The target is a DUF982 domain-containing protein from Bradyrhizobium.

Target sequence: MGWSAPFDTPIALPGRRELVTLRDAGAYIAALPTATQHRTEWQAAAEALLLVAEGGGDPMLARIGMMRALNAGKPAPVAEPRRKRARTYRLIR

Starting minibinder sequence: MTKEERRERVFREFRKLVRLFLKSGKNPDKGLEIFLRMMRAVRYGNEDDLPYDEIIPEIPEELLAEQ

Computed backbone of the complex, before any changes:
């Protein structure tokens, strides 16, 4: 319970870094640029993290919030270009 | 000064305190807690939710003097 609680699976970051505990996730958020911290997804992640760390909830809830925020700055789940083409055809019809 | 301008100034000043506390390395878990509580206050516009009483005693005086 508390800030030393580990995630069931560490959160992988670029450059072979990982967030292992709630403390690691909190420090990551605190180091973000202020403009990023104001984004809705990061505010939601911070709120979930605080709720779990203070209230003793399942760290998975905080992990979900962190993953949503980390993924929000990425292209949609499109490692393959297929979606761009399909999207164009839908709009043209 | 409008109420919204006063609120923005309050959040800006509190953020300075939080950054000093985090820089100090003193009680890092408390610093993260206070930081995230500030983010929650900003999200909901609740400047009354800022924990001044919890942070001011924790900031080393030498860091305050640098300001």
């Amino acid at each position: 319970m508390g800030w030393s609680a580990p995630f069931d699976t560490p959160i992988a970051l670029p450059g072979r870094r990982e967030l292992v505990t709630l403390r690691d996730a909190g420090a990551y958020i605190a180091a973000l640029p202020t403009a990023t911290q104001h984004r809705t997804e990061w505010q939601a992640a911070a709120e979930a993290l605080l709720l779990v760390a203070e209230g003793g909830g399942d760290p998975m809830l905080a992990r979900i919030g962190m993953m949503r925020a980390l993924n929000a700055g990425k292209p949609a789940p499109v490692a393959e270009p297929r979606r761009k083409r399909a999207r164009t055809y839908r709009l043209i019809r | 000064m409008t109420k919204e301008e006063r609120r923005e100034r309050v959040f800006r000043e509190f953020r300075k305190l939080v950054r000093l506390f985090l820089k100090s390395g003193k009680n890092p878990d408390k610093g993260l807690e206070i930081f995230l509580r500030m983010m929650r206050a900003v999200r909901y516009g609740n400047e009354d939710d800022l924990p001044y009483d919890e942070i001011i005693p924790e900031i080393p005086e030498e860091l305050l003097a640098e300001q």

Every structure and binding outcome here is a prediction from a computed model of the interface, not a measurement.

The first step makes two substitutions in the binder, R15K and R43N. Arg15, in helix 1, rests against target Thr34 and hydrogen-bonds to Gln37, while Arg43, in helix 2, lies along target Gln43 and Ala44 and forms a salt bridge with Glu47. The predicted outcome for binding is a decline, so the starting sequence remains the working design. Lys15 bonds only to Thr34, and Asn43 touches only Gln43. The lost salt bridge, which a short neutral amide cannot replace, may contribute.

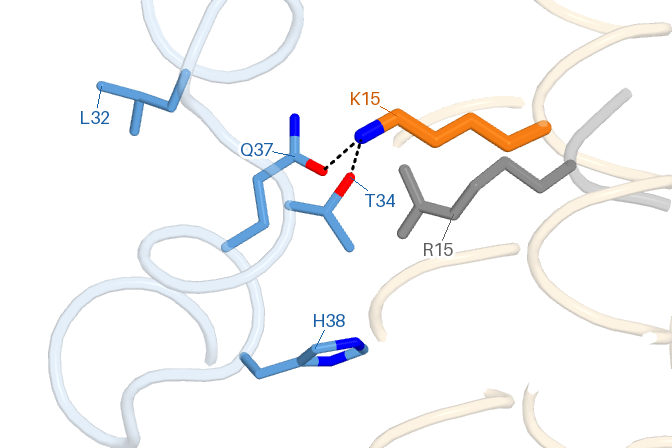
R15K beside target Thr34 and Gln37, with the old side chain gray, the new one orange and target residues blue. Dashes in these pictures mark polar contacts in a single prediction; only those that persist from model to model count as bonds in the text.

The next step brings R40K and Y44Q to helix 2. Arg40 only grazes target Leu50 and Glu54, whereas Tyr44 lies against Glu47 and hydrogen-bonds to it. Once these are made, the binder is expected to grip far more loosely than the working design, and both are dropped. Neither new residue holds a steady contact, and binder Arg43 leaves target Ala44. Glutamine probably lacks the reach and broad surface of the tyrosine ring.

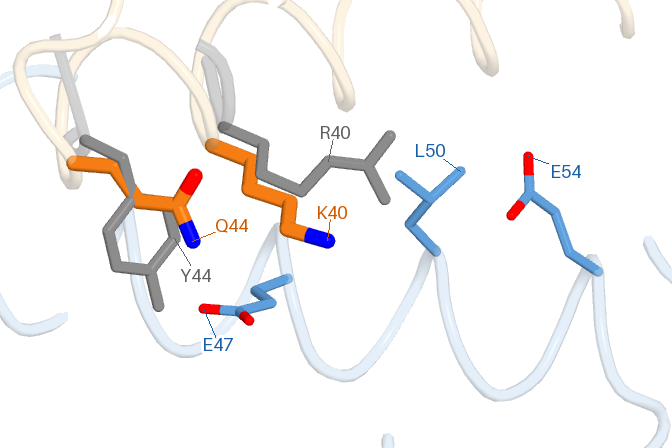
R40K and Y44Q near target Glu47, Leu50 and Glu54.

L32Q and R43K follow. Binder Leu32, in helix 2, nestles against target Trp3, Arg23 and Gly26, and Arg43 pairs with target Glu47. The modelled hold on the target is much looser, and the working design stands. The variant cannot be placed reliably, so its contacts are unknown, but a polar amide plausibly suits the tryptophan surface less well than leucine.

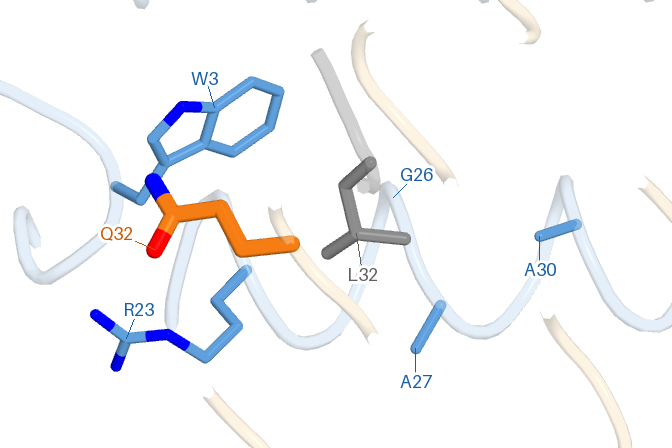
L32Q, laid onto the earlier design's pose, near target Trp3, Arg23 and Gly26.

The substitutions L32E and R37E replace the same leucine beside target Trp3, together with Arg37, which leans on target Leu50 from helix 2. The predicted outcome is a steep decline, and neither is kept. Again no dependable bound arrangement emerges. Both carboxylates would face nonpolar side chains, where shedding water is likely to be costly.

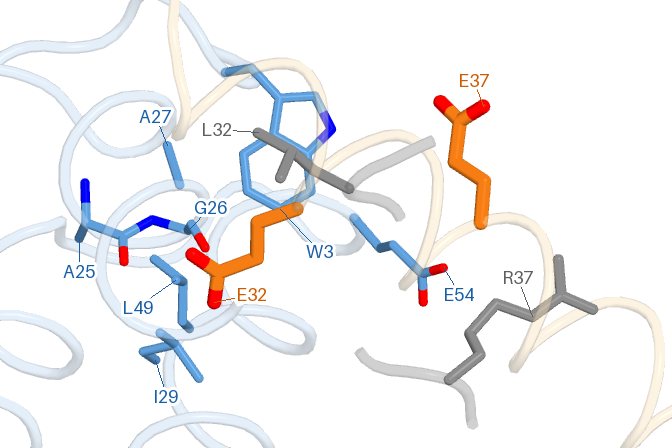
L32E and R37E, laid onto the earlier design's pose, near target Trp3, Ile29, Leu49 and Glu54.

Next come E33M and F35W in helix 2. Glu33 sits near the like charge of target Glu54, and Phe35 fits against target Ile29, Ala30 and Gln37. With both made, the binder is predicted to grip much more loosely, and the pair is set aside. Its position on the target is uncertain. The larger indole may fit poorly, outweighing any relief of charge repulsion, but the two effects are not separated.

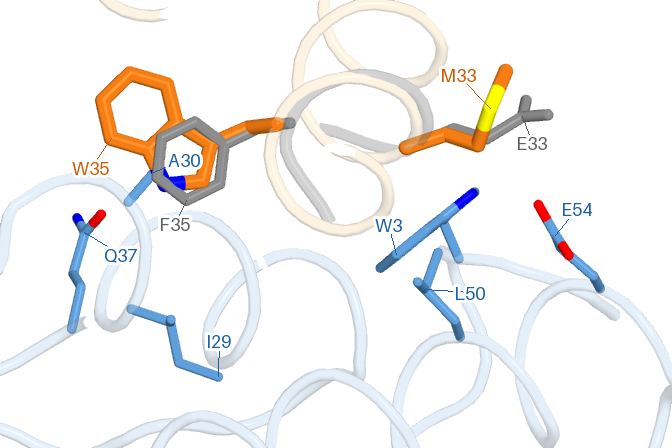
F35W and E33M among target Ile29, Ala30, Gln37 and Glu54.

In helix 1, R15K is now paired with K16R. Arg15 meets target Thr34 and Gln37, while Lys16 has no lasting partner. The computed hold is looser, leaving the working design unchanged. Lys15 hydrogen-bonds to both target residues but no longer packs against Thr34, and Arg16 stays free. Target Ile29 also trades binder Phe35 for Leu36, as in the first step, so altered packing may be involved.

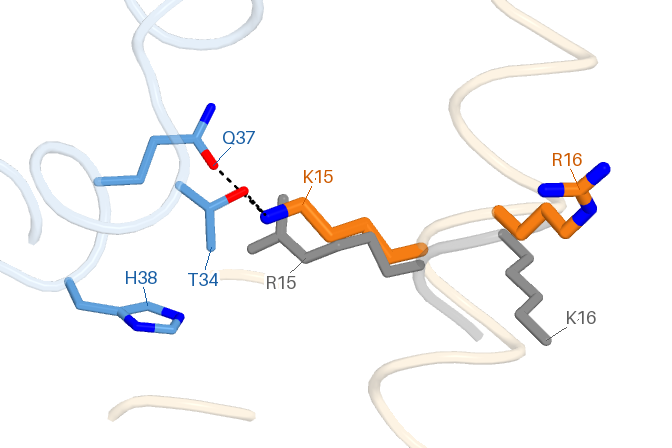
R15K and K16R near target Thr34, Gln37 and His38.

R43M and Y44R alter the two binder residues that engage target Glu47. The predicted result is a large decline, and both are discarded. Met43 touches only target Gln43, and Arg44 finds no stable partner. Moving the positive charge along by one position apparently cannot replace the salt bridge and tyrosine contact at Glu47.

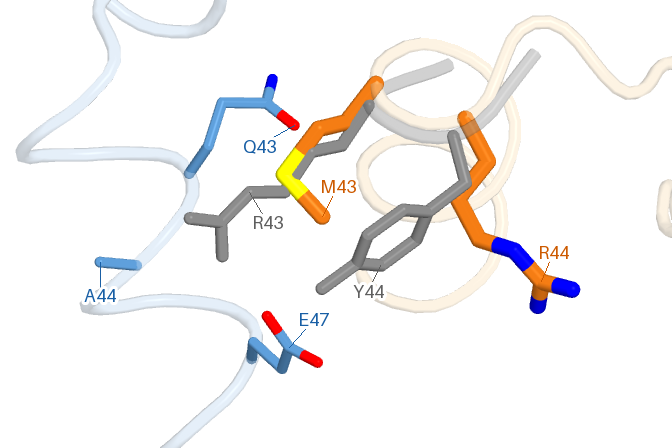
R43M and Y44R beside target Gln43, Ala44 and Glu47.

The following step combines R12Q in helix 1 with I55L in helix 3, where neither original residue has a steady target contact. Once they are made, the binder is expected to grip more tightly, and this variant becomes the working design. The new residues also stay clear of the target. Binder Arg19 gains a hydrogen bond to the backbone of target Ala30, while Phe35 and Leu36 lose their contacts with target Ile29 and Ala46, respectively. These shifts do not clearly explain the gain.

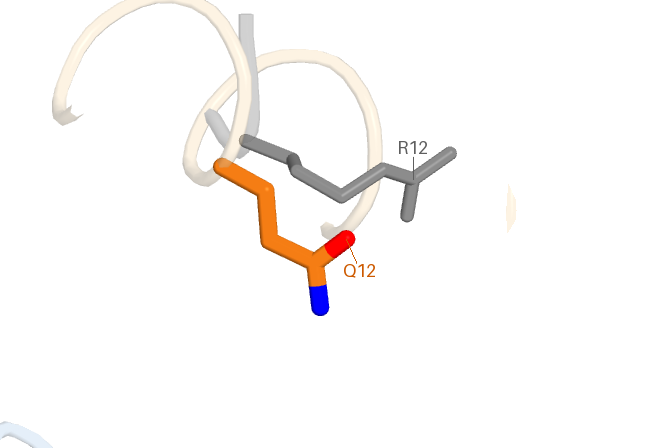
R12Q, with no target residue close enough to be drawn.

V10M and R19N both fall in helix 1. Val10 has no regular target partner, and Arg19 makes the backbone bond to target Ala30. The modelled hold is tighter, and both substitutions are carried forward. Neither Met10 nor Asn19 engages the target, but binder Leu36 regains target Ala46. The Arg19 bond thus seems dispensable, and the benefit may be indirect.

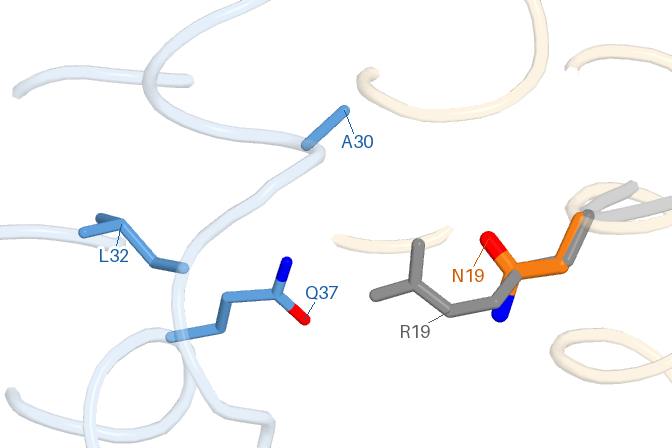
R19N near target Ala30, Leu32 and Gln37.

Helix 2 then receives D29M and V42Y. Asp29 lies against target Trp3 and forms a salt bridge with Arg23, while Val42 just brushes target His38 and Gln43. The predicted outcome is a sharp decline, and the pair is not retained. Tyr42 settles against His38. Met29 still touches Trp3 and Arg23 but cannot pair with the charge, and binder Leu32 loses Arg23, so weaker anchoring at that arginine is a likely cause.

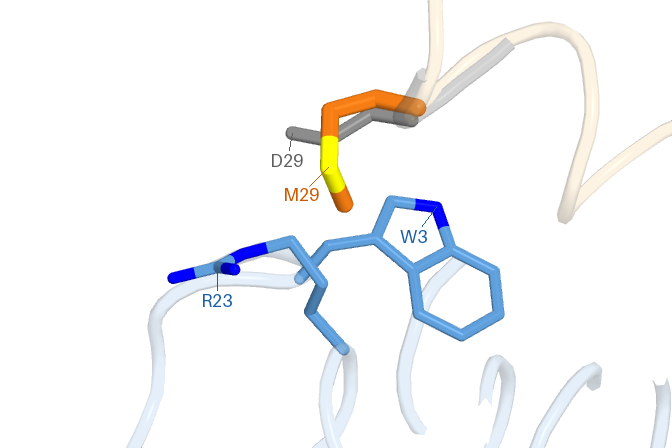
D29M beside target Trp3 and Arg23.

Q12R and F35Y come next. Gln12 has no steady contact, and Phe35 rests on target Ala30 and Gln37. With these in place, the binder is predicted to grip far more loosely than the working design, which is kept. Arg12 remains unengaged. Tyr35 keeps the ring's contacts and hydrogen-bonds to Gln37, while binder Arg15 loses its bond to that residue. The hydroxyl may displace a useful interaction, although reversing R12Q could also matter. New packing by binder Arg7, Val18 and Leu32 does not compensate.

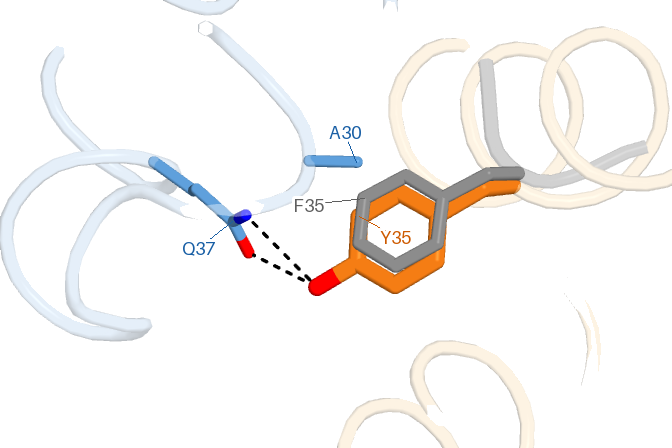
F35Y beside target Ala30 and Gln37.

Another step joins E33G with V42Y. Glu33 still lies near target Glu54, and Val42 skims target His38 and Gln43. The computed hold is tighter, and both enter the working design. Gly33 has only glancing contacts, and Tyr42 lies against His38. Elsewhere, binder Gln12 bonds to target Thr34, binder Leu32 gains packing against Trp3, and binder Arg40 meets Glu47. Relief of charge repulsion plausibly helps, perhaps alongside the aromatic contact. Since Tyr42 is accommodated here, D29M looks the likelier source of the earlier loss.

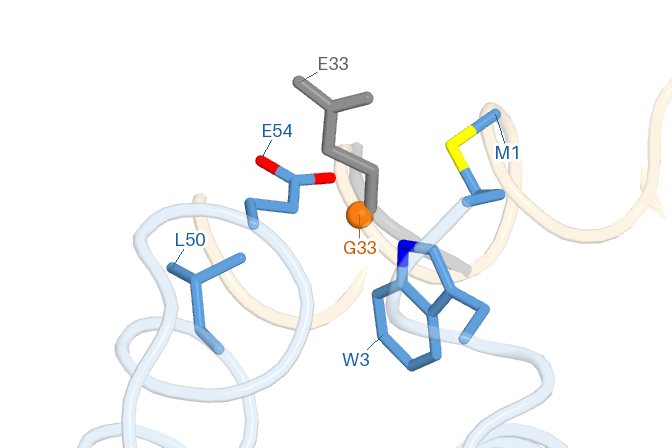
E33G near target Trp3, Leu50 and Glu54.

Two tryptophans are introduced, R15W and Y44W. Binder Arg15 now hydrogen-bonds to target Thr34, Gln37 and the backbone of target Leu32, and Tyr44 still holds Glu47. The predicted outcome is a large decline, so neither is adopted. Trp15 scarcely reaches Thr34 and Gln37, and Trp44 bonds to Glu47 without packing against it. Binder Glu8 and Phe11 also lose their contacts, which suggests that helix 1 is disturbed. A new salt bridge from binder Arg37 to target Glu54 does not make up the difference.

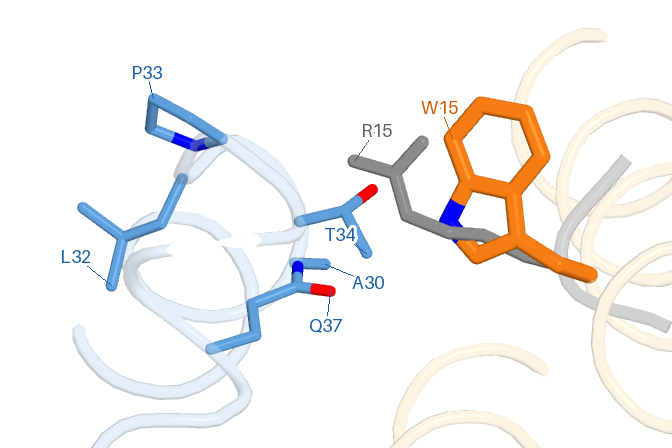
R15W beside target Leu32, Thr34 and Gln37.

E8N and R37F replace Glu8, which hydrogen-bonds to target His38 from helix 1, and Arg37, which rests on target Leu50. Once they are made, the binder is expected to grip more loosely, and the working design stays. Asn8 has no stable contact, and Phe37 only grazes Leu50. Binder Phe11 and Gln12 disengage too, although Tyr42 gains a bond to His38 and Arg15 packs against Thr34. Asparagine may be too short, and a rigid ring may follow Leu50 less closely than a flexible arginine.

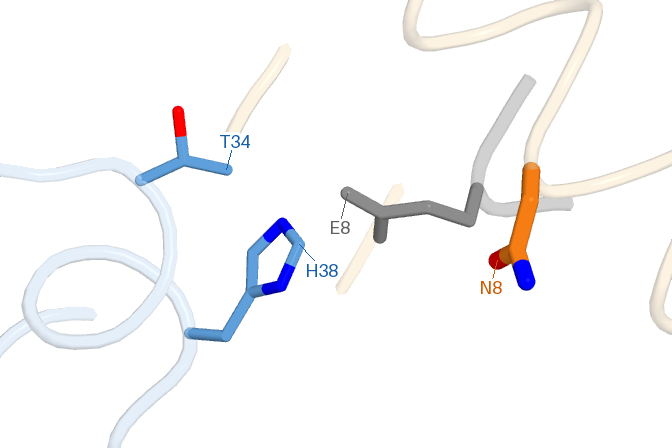
E8N near target Thr34 and His38.

G25P and G33E replace two binder glycines. Gly25 lies in a loop with no steady target contact, and Gly33 lightly touches target Trp3, Leu50 and Glu54. The modelled hold is much looser, and both glycines are retained. Pro25 stays unengaged, while Glu33 presses against Glu54, and binder Glu8, Gln12 and Leu32 lose contacts. Renewed repulsion fits this result, though proline could also strain the loop.

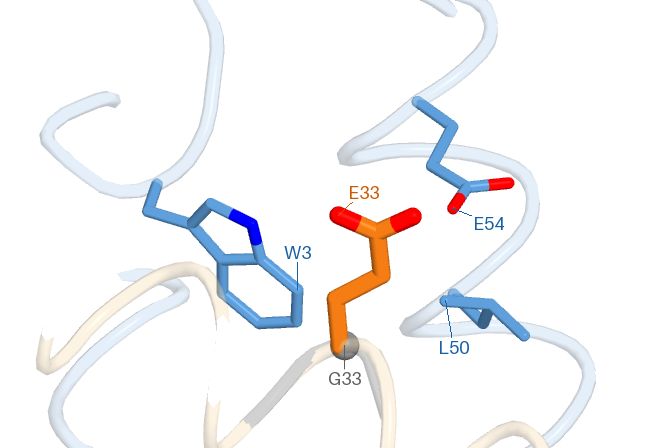
G33E near target Trp3, Leu50 and Glu54.

Helix 1 next takes F11S and R15I. Phe11 covers target Thr34 and His38, and Arg15 bonds to Thr34, Gln37 and the nearby target backbone. The predicted outcome is a steep decline, and the pair is rejected. Ser11 makes no lasting contact, Ile15 hardly meets Thr34, and binder Glu8 loses His38. The combined loss of aromatic surface and hydrogen bonds probably loosens this helix from the target.

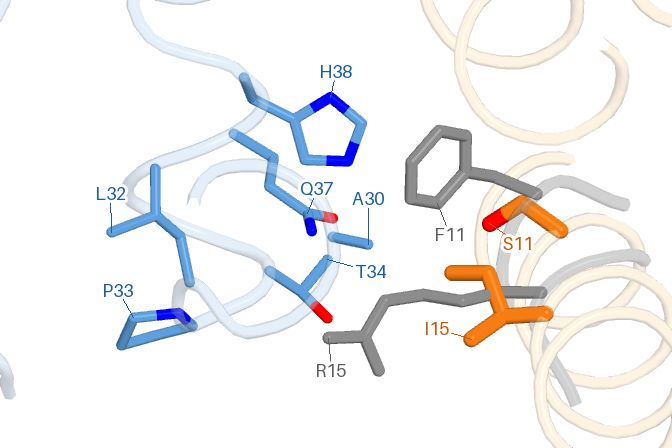
R15I and F11S near target Leu32, Thr34, Gln37 and His38.

D29V and L36A return to helix 2. Asp29 contacts target Trp3 and Arg23, and Leu36 sits among target Ile29, Leu49 and Leu50. With both made, the binder is predicted to grip far more loosely, and neither is carried forward. No reliable placement is found. Valine cannot form the salt bridge, and alanine would likely leave the hydrophobic patch underfilled, so either could be responsible.

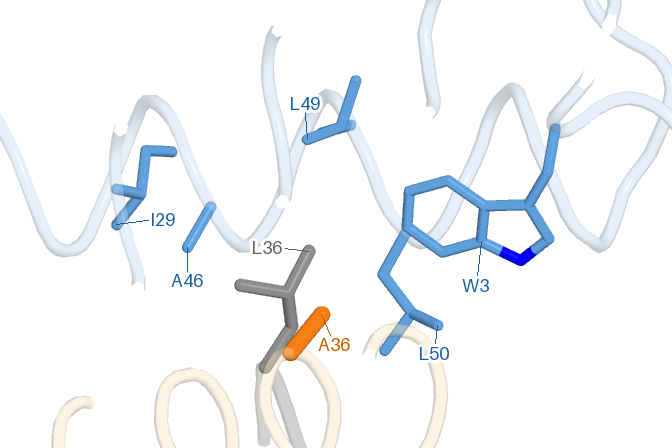
L36A among target Ile29, Ala46, Leu49 and Leu50.

R15K is then combined with R40V. Arg15 bonds to target Thr34, Gln37 and the backbone of target Leu32, while Arg40 leans on Glu47. The computed hold is about the same, and the working design is left as it is. Lys15 keeps the bonds to Thr34 and Gln37 but loses the backbone bond, Val40 still touches Glu47, and binder Arg43 gains a bond to the backbone of target Thr40. Lysine may be tolerated in this setting, or its cost may be offset by R40V.

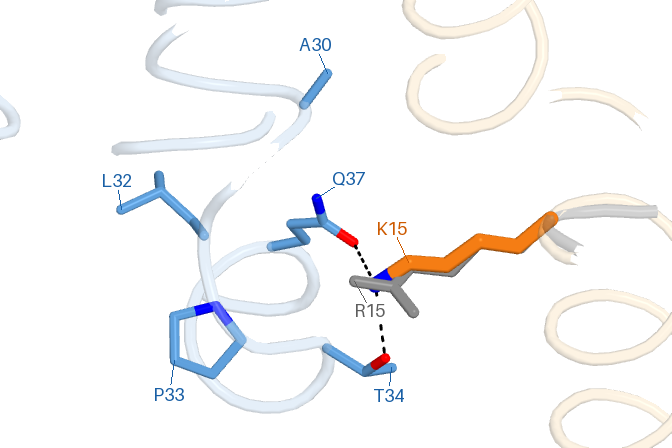
R15K beside target Leu32, Thr34 and Gln37.

The best design overall carries V10M, R12Q, R19N, E33G, V42Y and I55L. It is predicted to bind far better than the starting design, and its interface is modelled with confidence.

Final sequence: MTKEERRERMFQEFRKLVNLFLKSGKNPDKGLGIFLRMMRAYRYGNEDDLPYDELIPEIPEELLAEQ

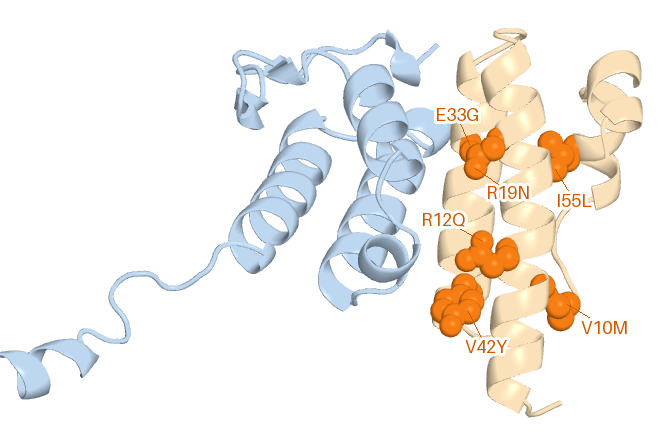
The whole final complex, with the target pale blue, the binder pale orange and the side chains that differ from the start as orange spheres.

The predictions favor a binder whose helix 2 lays a nonpolar face on the target. Binder Leu32 meets target Trp3, Arg23, Gly26 and Ala27, Phe35 covers Ala30 and Gln37, Leu36 fills the patch of Ile29, Leu49 and Leu50, and Met39, which is never varied, touches Ile29, Gln37 and Ala46. Complementary polar groups flank this face, with binder Asp29 pairing with target Arg23 at one end, and binder Arg43 and Tyr44 holding target Glu47 at the other. The favored design also has glycine at position 33, near target Glu54, and tyrosine at 42, against target His38. From helix 1, the ring of Phe11 and the hydrogen-bonding side chains of Glu8, Gln12 and Arg15 engage target Thr34, Gln37 and His38.

Because the substitutions come in pairs, each single-position preference remains an inference. With that caution, the predictions favor avoiding polar residues at binder position 32, a larger ring at 35, a small side chain at 36, an acid at 33 and hydrophobic replacements at 15, and they favor preserving the charges at 29 and 43 and the tyrosine at 44.